The target is a carrier domain-containing protein from Paenibacillus: MTNSTDQALFQTVREAVVTVMKRNVELNENTKLSDEGLDSITTVRLLVQLEKKLSIQFREEDLTLDNFVTISSIMAMLGKYGVTA

The starting antibody Fv, with heavy and light chains each numbered sequentially: VH: EVQLQESGPSLVKPSQTLSLTCSVTGDRIRPYLWSWIRKFPGNKLEYMGYIFVFGERGYHPSLKSRISITRDTSKNQHYLQLSSVTTEDTATYYCANHDYDYWGEGTLVTVSA VL: DIVLTQSPATLSVTPGDSVSLSCRASQSIGYDDHWYQQKSHESPRLLIKYNNQLESGIPSRFSGSGSGTDFTLSINSVETEDFGMYFCQQDLSASLTFGGGTKLEIK

The predicted pose of the binder on its target:
Amino acid sequence: MTNSTDQALFQTVREAVVTVMKRNVELNENTKLSDEGLDSITTVRLLVQLEKKLSIQFREEDLTLDNFVTISSIMAMLGKYGVTA
Amino acid sequence: EVQLQESGPSLVKPSQTLSLTCSVTGDRIRPYLWSWIRKFPGNKLEYMGYIFVFGERGYHPSLKSRISITRDTSKNQHYLQLSSVTTEDTATYYCANHDYDYWGEGTLVTVSA
Amino acid sequence: DIVLTQSPATLSVTPGDSVSLSCRASQSIGYDDHWYQQKSHESPRLLIKYNNQLESGIPSRFSGSGSGTDFTLSINSVETEDFGMYFCQQDLSASLTFGGGTKLEIK
């Protein structure tokens, strides 16, 4: 359950990142997103994409730079919202 | 629906600090990044700066020494302070969200002795 | 900073004319060009984002094209409600800038 759910969530987050980056980027769960060009503007776009794709509404307390370093960190933060697929 | 409204003085004297408030109402938008823009006489727009939900702020280089953008999330407000104003700061000031599909109505601020 | 240069500064036309407004960037901005309309006594209104994506509710007579450094807003068959200021804007990075504007006015 958790491994297949983690794979589905990883793919969802990865697709959102690729969409906002507007280029074909090879990303794994440990890729540092700022090294790939994630900045304040693209992070806002990513937040909107993730809320739409996952049907969630981020709480401001969870919106910290540490939560957006990698796809793995984003997935860990999303666990607080009960999103598993 | 989301509405933005600027408020503050319409007249400020040279060398004073201009302080404006942007109030956001409604609950259909996420205030992830809020911007201040001004329009000068002659219809020139200048992007002044932003405040990001993570607390990061970005300012137009020509304003960096005089500008401060802050927010109070409990009130759904964000603020512009521009110090040491001159008559060249006379403009209509707008707040807007990122993607700029929501703008305030704008407030004219005149800097005059 | 990325400078956006709009031309012409003023464009005088008769309703029904088709027009093109130019925006040139001082360096490549890819497709991160956006267009706004501002009528007298109104706030700016987003028309087109990302070069050619028409915003919901904007008439289809508006269209955008270009890439890199050269961008165009086209209005097919100008209507009387279209007169006003038009601005291009780039947001390639957090250092956002606007063009100087083109005034579309009745001849």
């Amino acid at each position: 359950m958790t491994n297949s759910t983690d794979q589905a969530l990883f793919q969802t987050v990865r697709e959102a990142v690729v969409t906002v980056m507007k280029r074909n980027v090879e990303l794994n769960e440990n890729t540092k997103l700022s090294d790939e060009g994630l900045d304040s503007i693209t992070t806002v776009r990513l937040l909107v994409q993730l809320e739409k794709k996952l049907s969630i509404q981020f709480r401001e307390e969870d919106l910290t730079l540490d939560n957006f370093v990698t796809i793995s960190s984003i997935m860990a933060m999303l666990g607080k919202y009960g999103v598993t697929a | 629906e989301v509405q933005l409204q600027e408020s503050g003085p319409s007249l400020v004297k040279p060398s004073q600090t201009l302080s404006l408030t942007c109030s956001v109402t409604g609950d259909r938008i996420r205030p992830y990044l809020w911007s201040w823009i001004r329009k000068f006489p002659g219809n020139k727009l200048e992007y002044m700066g932003y405040i990001f939900v993570f607390g990061e702020r970005g300012y137009h280089p020509s304003l960096k020494s005089r500008i401060s953008i802050t927010r109070d999330t409990s009130k759904n407000q964000h603020y512009l302070q521009l110090s040491s104003v001159t008559t060249e700061d006379t403009a209509t000031y707008y707040c807007a969200n990122h993607d700029y599909d929501y703008w305030g109505e704008g407030t004219l601020v005149t800097v005059s002795a | 900073d990325i400078v956006l240069t709009q031309s012409p500064a003023t464009l005088s036309v008769t309703p029904g004319d088709s027009v093109s407004l130019s925006c040139r960037a001082s360096q490549s901005i890819g497709y991160d060009d956006h267009w706004y309309q501002q009528k007298s006594h109104e706030s700016p209104r987003l028309l087109i984002k990302y070069n050619n994506q028409l915003e919901s509710g904007i008439p289809s007579r508006f269209s955008g094209s270009g890439s890199g450094t050269d961008f165009t807003l086209s209005i097919n068959s100008v209507e009387t409600e279209d007169f006003g200021m038009y601005f291009c804007q780039q947001d390639l990075s957090a250092s956002l800038t606007f063009g100087g504007g083109t005034k579309l006015e009745i001849k």

All structures and binding effects here are computed estimates, and none has been tested by experiment.

## Candidate 1

Swapping heavy phenylalanine 52 to histidine and light leucine 92 to tyrosine scores above the starting design. In CDR-H2, Phe52 packs against the target's Ser40, Thr43 and Val44. Histidine gives up Thr43 but adds a hydrogen bond to Ser40, so a polar ring plausibly suits this partly polar spot. Light 92 has no lasting contact either way, though its contribution cannot be separated. Both swaps enter the parent sequence.

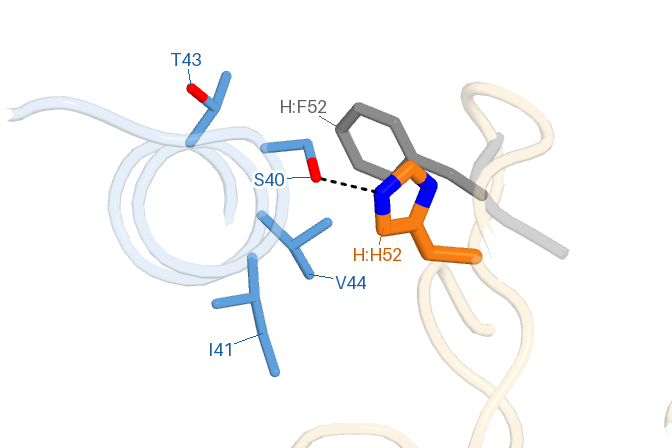
Heavy Phe52 to histidine beside target Ser40, Thr43 and Val44, with the old side chain gray, the new one orange and target residues blue. Dashes in these pictures mark polar contacts in a single prediction; the text follows the consensus of the predictions, so the two can differ.

## Candidate 2

Heavy arginine 28 to lysine, tyrosine 32 to glutamate and aspartate 99 to serine, with light aspartate 91 to glycine, score far below the parent sequence. Heavy Tyr32, in CDR-H1, rests on target Leu47 and Leu63 and hydrogen-bonds to Glu51. Glutamate loses all of this, probably being ill suited to a greasy patch beside another acid. Light Gly91 forfeits the salt bridge to target Arg45, and the antibody shifts position.

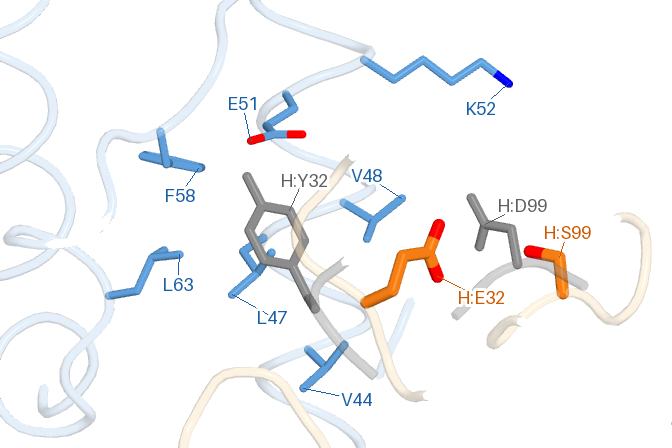
Heavy Tyr32 to glutamate and Asp99 to serine, with target Leu47, Val48, Glu51 and Leu63.

## Candidate 3

Heavy tyrosine 32 to glutamate and histidine 52 to arginine, plus light tyrosine 92 to tryptophan and leucine 96 to aspartate, are computed to be strongly unfavorable. The antibody cannot be placed reliably, so its new contacts are unknown. Replacing the rings that meet target Leu47, Glu51 and Ser40 with flexible, charged side chains is a likely cause.

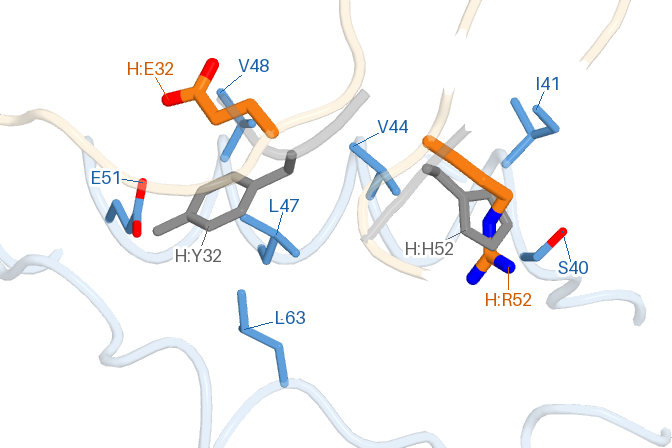
Heavy Tyr32 to glutamate and His52 to arginine, with target Ser40, Val44, Leu47 and Glu51.

## Candidate 4

With heavy valine 53 to threonine, heavy phenylalanine 54 to leucine and light tyrosine 92 to tryptophan, the candidate scores far below the parent sequence. Heavy Phe54, in CDR-H2, lies among target Thr43, Val44, Leu47, Leu63, Thr64, Leu65 and Phe68. Leucine no longer reaches Leu47 or Phe68, suggesting that this pocket needs shape as well as hydrophobicity. Heavy Thr53 keeps the contact with target Leu63.

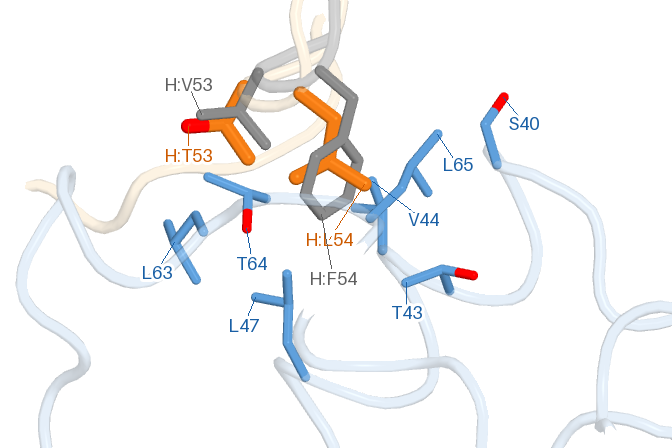
Heavy Phe54 to leucine and Val53 to threonine, with target Thr43, Leu47, Leu63 and Leu65.

## Candidate 5

Changing heavy phenylalanine 54 to aspartate and light aspartate 91 to threonine is computed to be very unfavorable. No dependable binding geometry emerges. A carboxylate would be costly to bury in the pocket Phe54 fills, and threonine cannot form a salt bridge with target Arg45. Either could contribute.

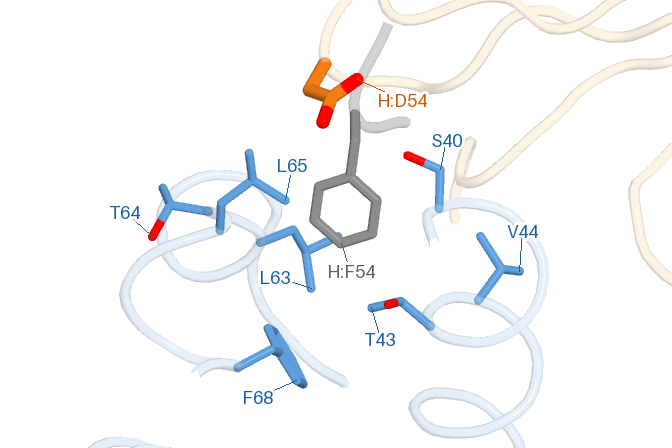
Heavy Phe54 to aspartate, with target Val44, Leu63, Leu65 and Phe68.

## Candidate 6

This candidate takes heavy tyrosine 32 to asparagine and phenylalanine 54 to histidine, and light tyrosine 50 to arginine and leucine 96 to isoleucine. It scores far below the parent sequence, and its placement is uncertain. Both heavy rings covering target Leu47 and Leu63 become smaller and more polar. Light Arg50 may also bring positive charge near target Arg45.

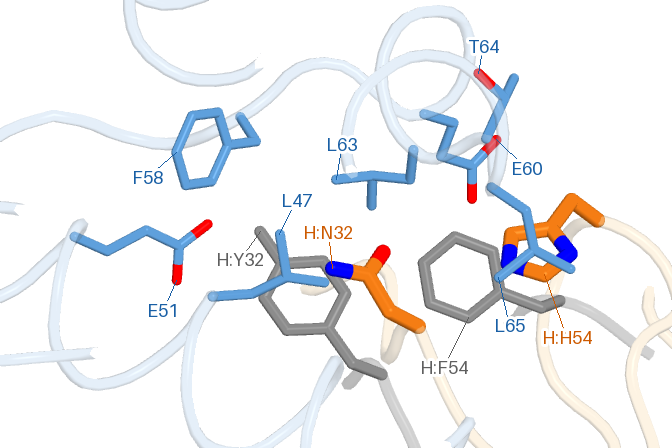
Heavy Phe54 to histidine and Tyr32 to asparagine, with target Leu47, Glu51, Leu63 and Leu65.

## Candidate 7

Heavy tyrosine 32 to aspartate and leucine 33 to threonine, alongside light aspartate 32 to serine and tyrosine 92 to aspartate, score below the parent sequence. Heavy Asp32 and Thr33 only graze target Val44, giving up the Glu51 hydrogen bond and the packing on Ile41. Light Ser32, in CDR-L1, loses the salt bridge to target Lys22. The antibody shifts and heavy Pro31 settles on target Leu47 and Leu63, apparently without making up the loss.

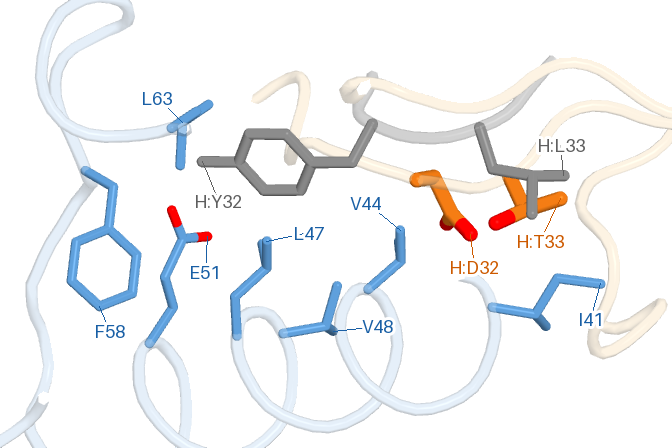
Heavy Tyr32 to aspartate and Leu33 to threonine, with target Ile41, Val44, Leu47 and Glu51.

## Candidate 8

Swapping heavy glutamate 56 to arginine and histidine 98 to lysine is computed to be unfavorable. Glu56, in CDR-H2, hydrogen-bonds to target Ser40, which arginine merely brushes, so an acceptor seems useful here. Lys98, in CDR-H3, leaves target Val48, although heavy Asp99 takes up that contact.

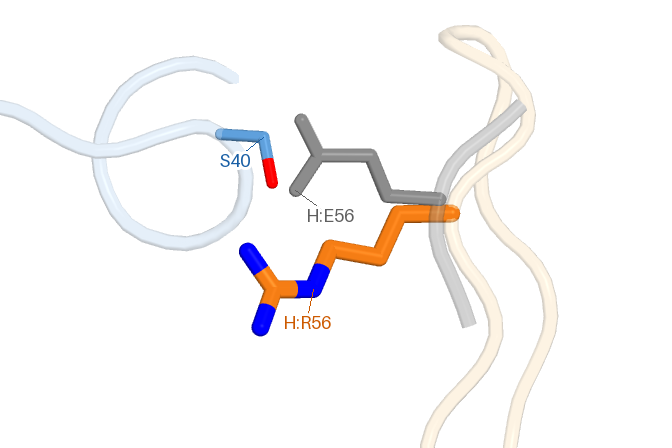
Heavy Glu56 to arginine beside target Ser40.

## Candidate 9

Heavy glutamate 56 to aspartate, heavy histidine 98 to glutamine and light tyrosine 31 to aspartate together score above the parent sequence. Asp56 retains the hydrogen bond to target Ser40 with a shorter side chain, which may cost less to hold still. Heavy Gln98 loses the packing on target Val48, and light 31 stays clear of the target. The contacts do not explain the gain, but all of these swaps are carried forward.

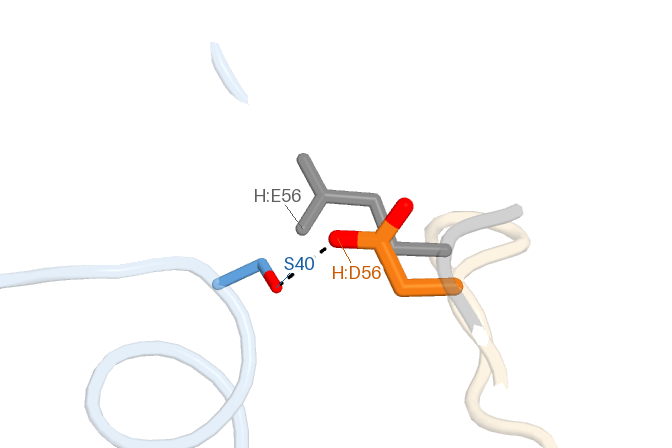
Heavy Glu56 to aspartate beside target Ser40.

## Candidate 10

Heavy arginine 30 to glutamate, heavy phenylalanine 54 to alanine and light tyrosine 50 to glutamate are computed to be highly unfavorable. The model settles on no trustworthy arrangement. Alanine would leave the Phe54 pocket largely empty, while the charge reversal at heavy 30 would turn a salt bridge with target Glu60 into repulsion.

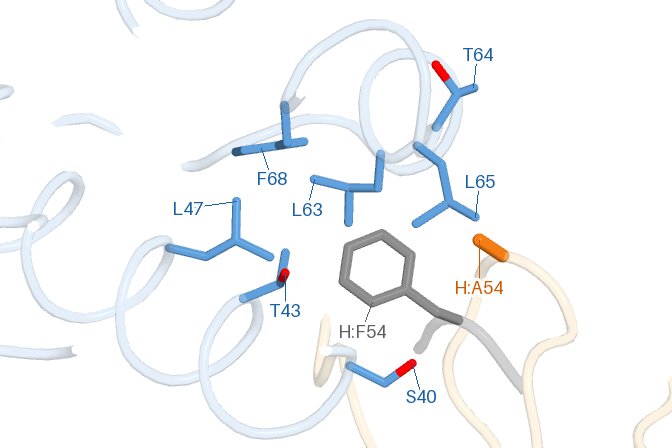
Heavy Phe54 to alanine, with target Leu47, Leu63, Leu65 and Phe68.

## Candidate 11

Pairing heavy isoleucine 29 to lysine with heavy phenylalanine 54 to tyrosine scores far below the parent sequence. Tyrosine loses target Val44, Leu47 and Phe68, and nearby heavy His52 loses its hydrogen bond to target Ser40. The added hydroxyl may be awkward in this pocket. Ile29 has little target contact, but a lysine there could also disturb CDR-H1.

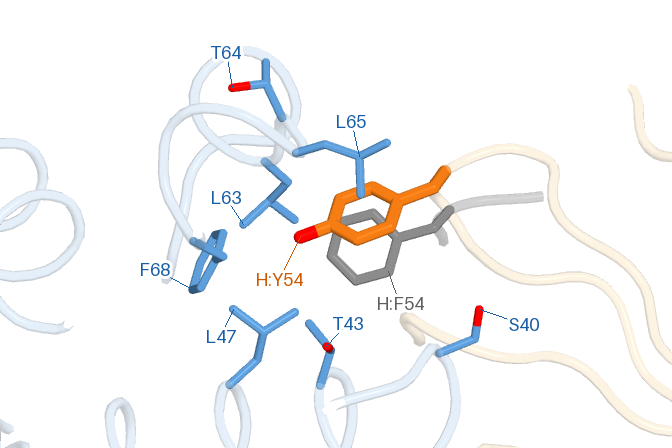
Heavy Phe54 to tyrosine, with target Ser40, Leu47, Leu63 and Phe68.

## Candidate 12

Heavy phenylalanine 54 to tyrosine, heavy tyrosine 100 to tryptophan and light aspartate 32 to tyrosine are computed to be strongly unfavorable. Tyr54 again misses target Val44 and Leu47. Heavy Tyr100, in CDR-H3, packs on target Val48 and Lys52 and hydrogen-bonds to Glu51, whereas the bulkier tryptophan keeps none of these. Light Tyr32 trades the salt bridge with target Lys22 for packing and a hydrogen bond to the backbone of Val20.

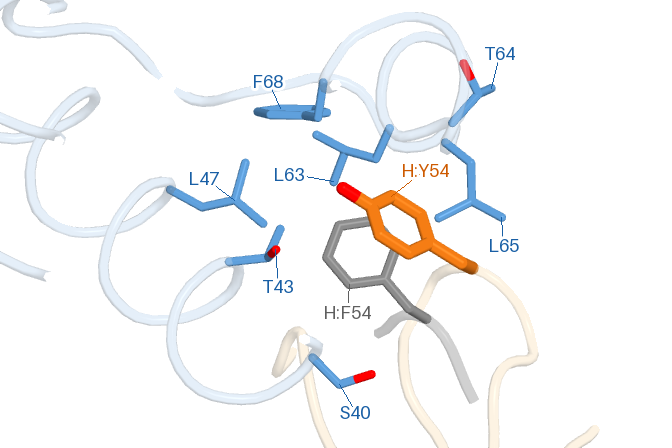
Heavy Phe54 to tyrosine, with target Thr43, Leu47, Leu63 and Leu65.

## Candidate 13

When heavy tyrosine 32 goes to leucine and heavy tyrosine 50 to leucine, the candidate scores far below the parent sequence. Leu32 still covers target Leu47 and Leu63 but cannot hydrogen-bond to Glu51, suggesting that nonpolar contact alone is insufficient there. Leu50, in CDR-H2, drops the packing on target Ile41 and may share the blame.

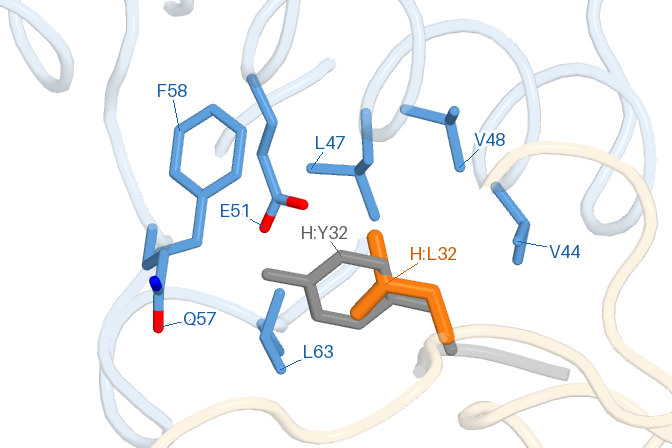
Heavy Tyr32 to leucine, with target Leu47, Glu51 and Leu63.

## Candidate 14

Heavy tyrosine 32 to histidine and arginine 57 to threonine, with light glutamine 53 to glutamate and alanine 94 to threonine, are computed to be favorable. His32 keeps the target's Leu47 and the Glu51 hydrogen bond, and exchanges Leu63 for Val48. Like tyrosine, it offers a flat ring with a donor, which may be what this site needs. Light Thr94 grazes target Ile41 and Arg45, and the other swaps make no stable contact. None can be credited alone, and all join the parent sequence.

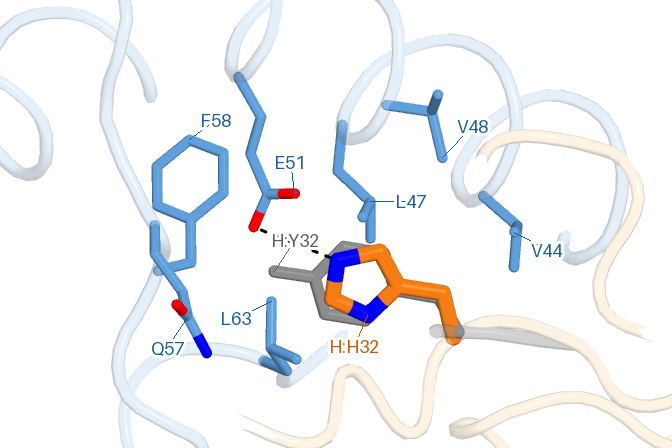
Heavy Tyr32 to histidine, with target Leu47, Val48, Glu51 and Leu63.

## Candidate 15

Heavy leucine 33 to arginine, heavy phenylalanine 54 to tyrosine and light leucine 96 to serine score far below the parent sequence. Arg33 replaces packing on target Val44 with a positive charge close to Arg45, a probable source of repulsion. This time Tyr54 keeps the pocket contacts and adds a hydrogen bond to the backbone of target Leu63, so lost packing cannot explain every tyrosine result.

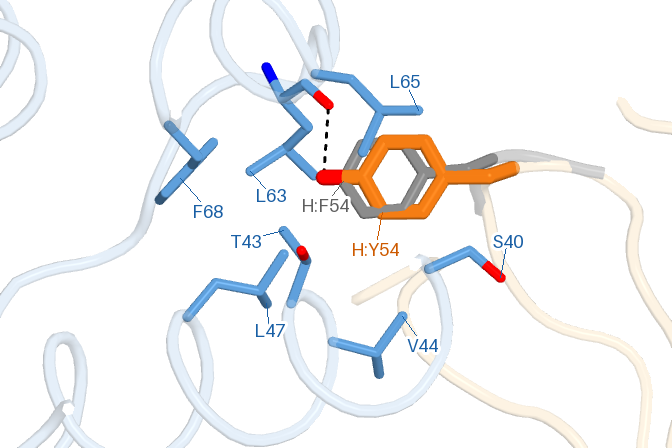
Heavy Phe54 to tyrosine, with target Val44, Leu47, Leu63 and Leu65.

## Candidate 16

The swaps heavy arginine 30 to asparagine and light leucine 96 to glutamate are computed to be unfavorable. In this parent sequence, Arg30 of CDR-H1 forms a salt bridge with target Glu51 and lies against Gln57. The short, neutral asparagine reaches neither, which plausibly contributes. Light Glu96 only skims target Arg45 and gains no salt bridge.

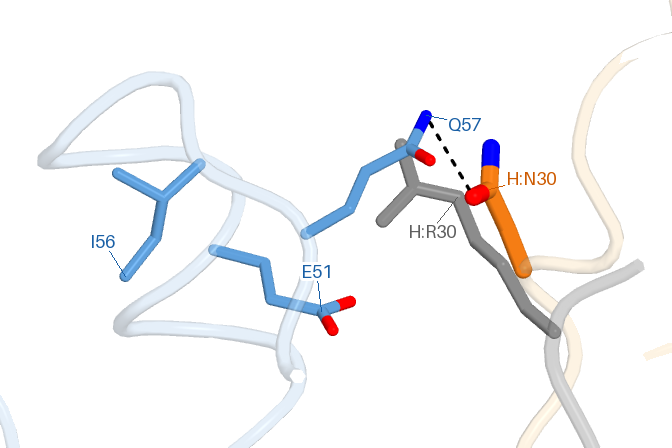
Heavy Arg30 to asparagine, with target Glu51 and Gln57.

## Candidate 17

Heavy histidine 52 to isoleucine, phenylalanine 54 to glutamine and tyrosine 100 to phenylalanine, plus light aspartate 91 to glutamate, score far below the parent sequence. Ile52 cannot hydrogen-bond to target Ser40, and Gln54 hardly engages the pocket. Phe100, lacking the hydroxyl, loses target Glu51 along with Val48 and Lys52. Light 91 moves its backbone hydrogen bond from target Arg45 to Lys22.

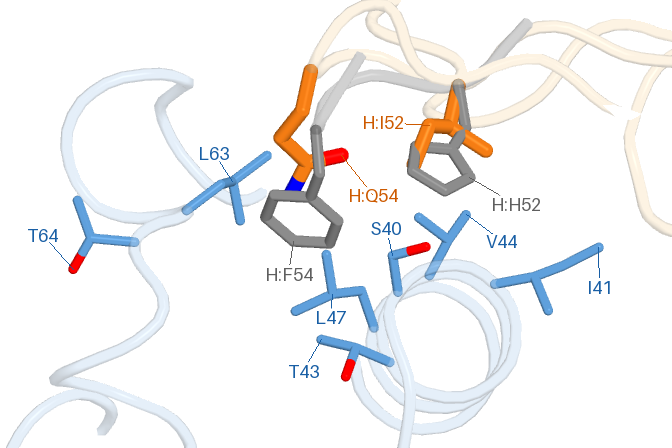
Heavy Phe54 to glutamine and His52 to isoleucine, with target Ser40, Val44, Leu47 and Leu63.

## Resulting design

The best design is candidate 14, which includes the swaps from candidates 1 and 9. It scores far above the starting design, with a confidently predicted interface: VH: EVQLQESGPSLVKPSQTLSLTCSVTGDRIRPHLWSWIRKFPGNKLEYMGYIHVFGDTGYHPSLKSRISITRDTSKNQHYLQLSSVTTEDTATYYCANQDYDYWGEGTLVTVSA VL: DIVLTQSPATLSVTPGDSVSLSCRASQSIGDDDHWYQQKSHESPRLLIKYNNELESGIPSRFSGSGSGTDFTLSINSVETEDFGMYFCQQDYSTSLTFGGGTKLEIK

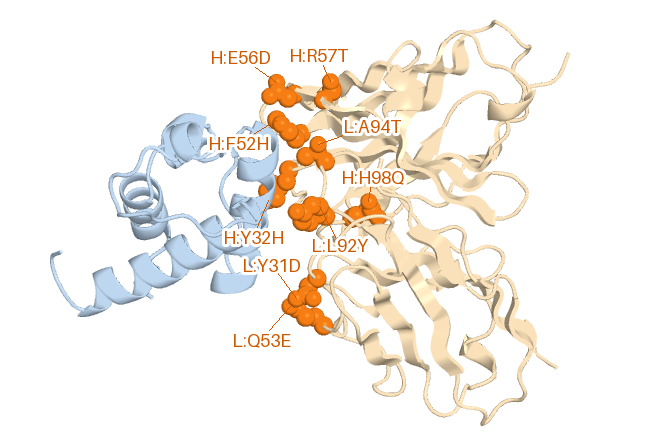
The final complex, with the target pale blue, the antibody pale orange and side chains that differ from the start as orange spheres.

## What the predictions favor

Every candidate combines swaps, so these preferences are inferred. The predictions favor phenylalanine at heavy 54, filling the target pocket around Val44, Leu47, Leu63 and Leu65. Every candidate replacing it, even with leucine or tyrosine, scores far lower. Heavy Leu33, Tyr50 and Val53 extend that packing over target Val44, Ile41 and Leu63.

The polar rim appears to want matched partners. Target Glu51 is served by a hydrogen-bonding ring at heavy 32, histidine or tyrosine, together with heavy Arg30 and Tyr100. Target Ser40 pairs with histidine at heavy 52 and an acid at heavy 56. On the light chain, the predictions favor keeping Asp32 and Asp91 facing target Lys22 and Arg45.

They disfavor acids, asparagine or leucine at heavy 32, positive charge at heavy 33 or 56, and swaps that remove the hydrogen bonds to target Ser40 and Glu51.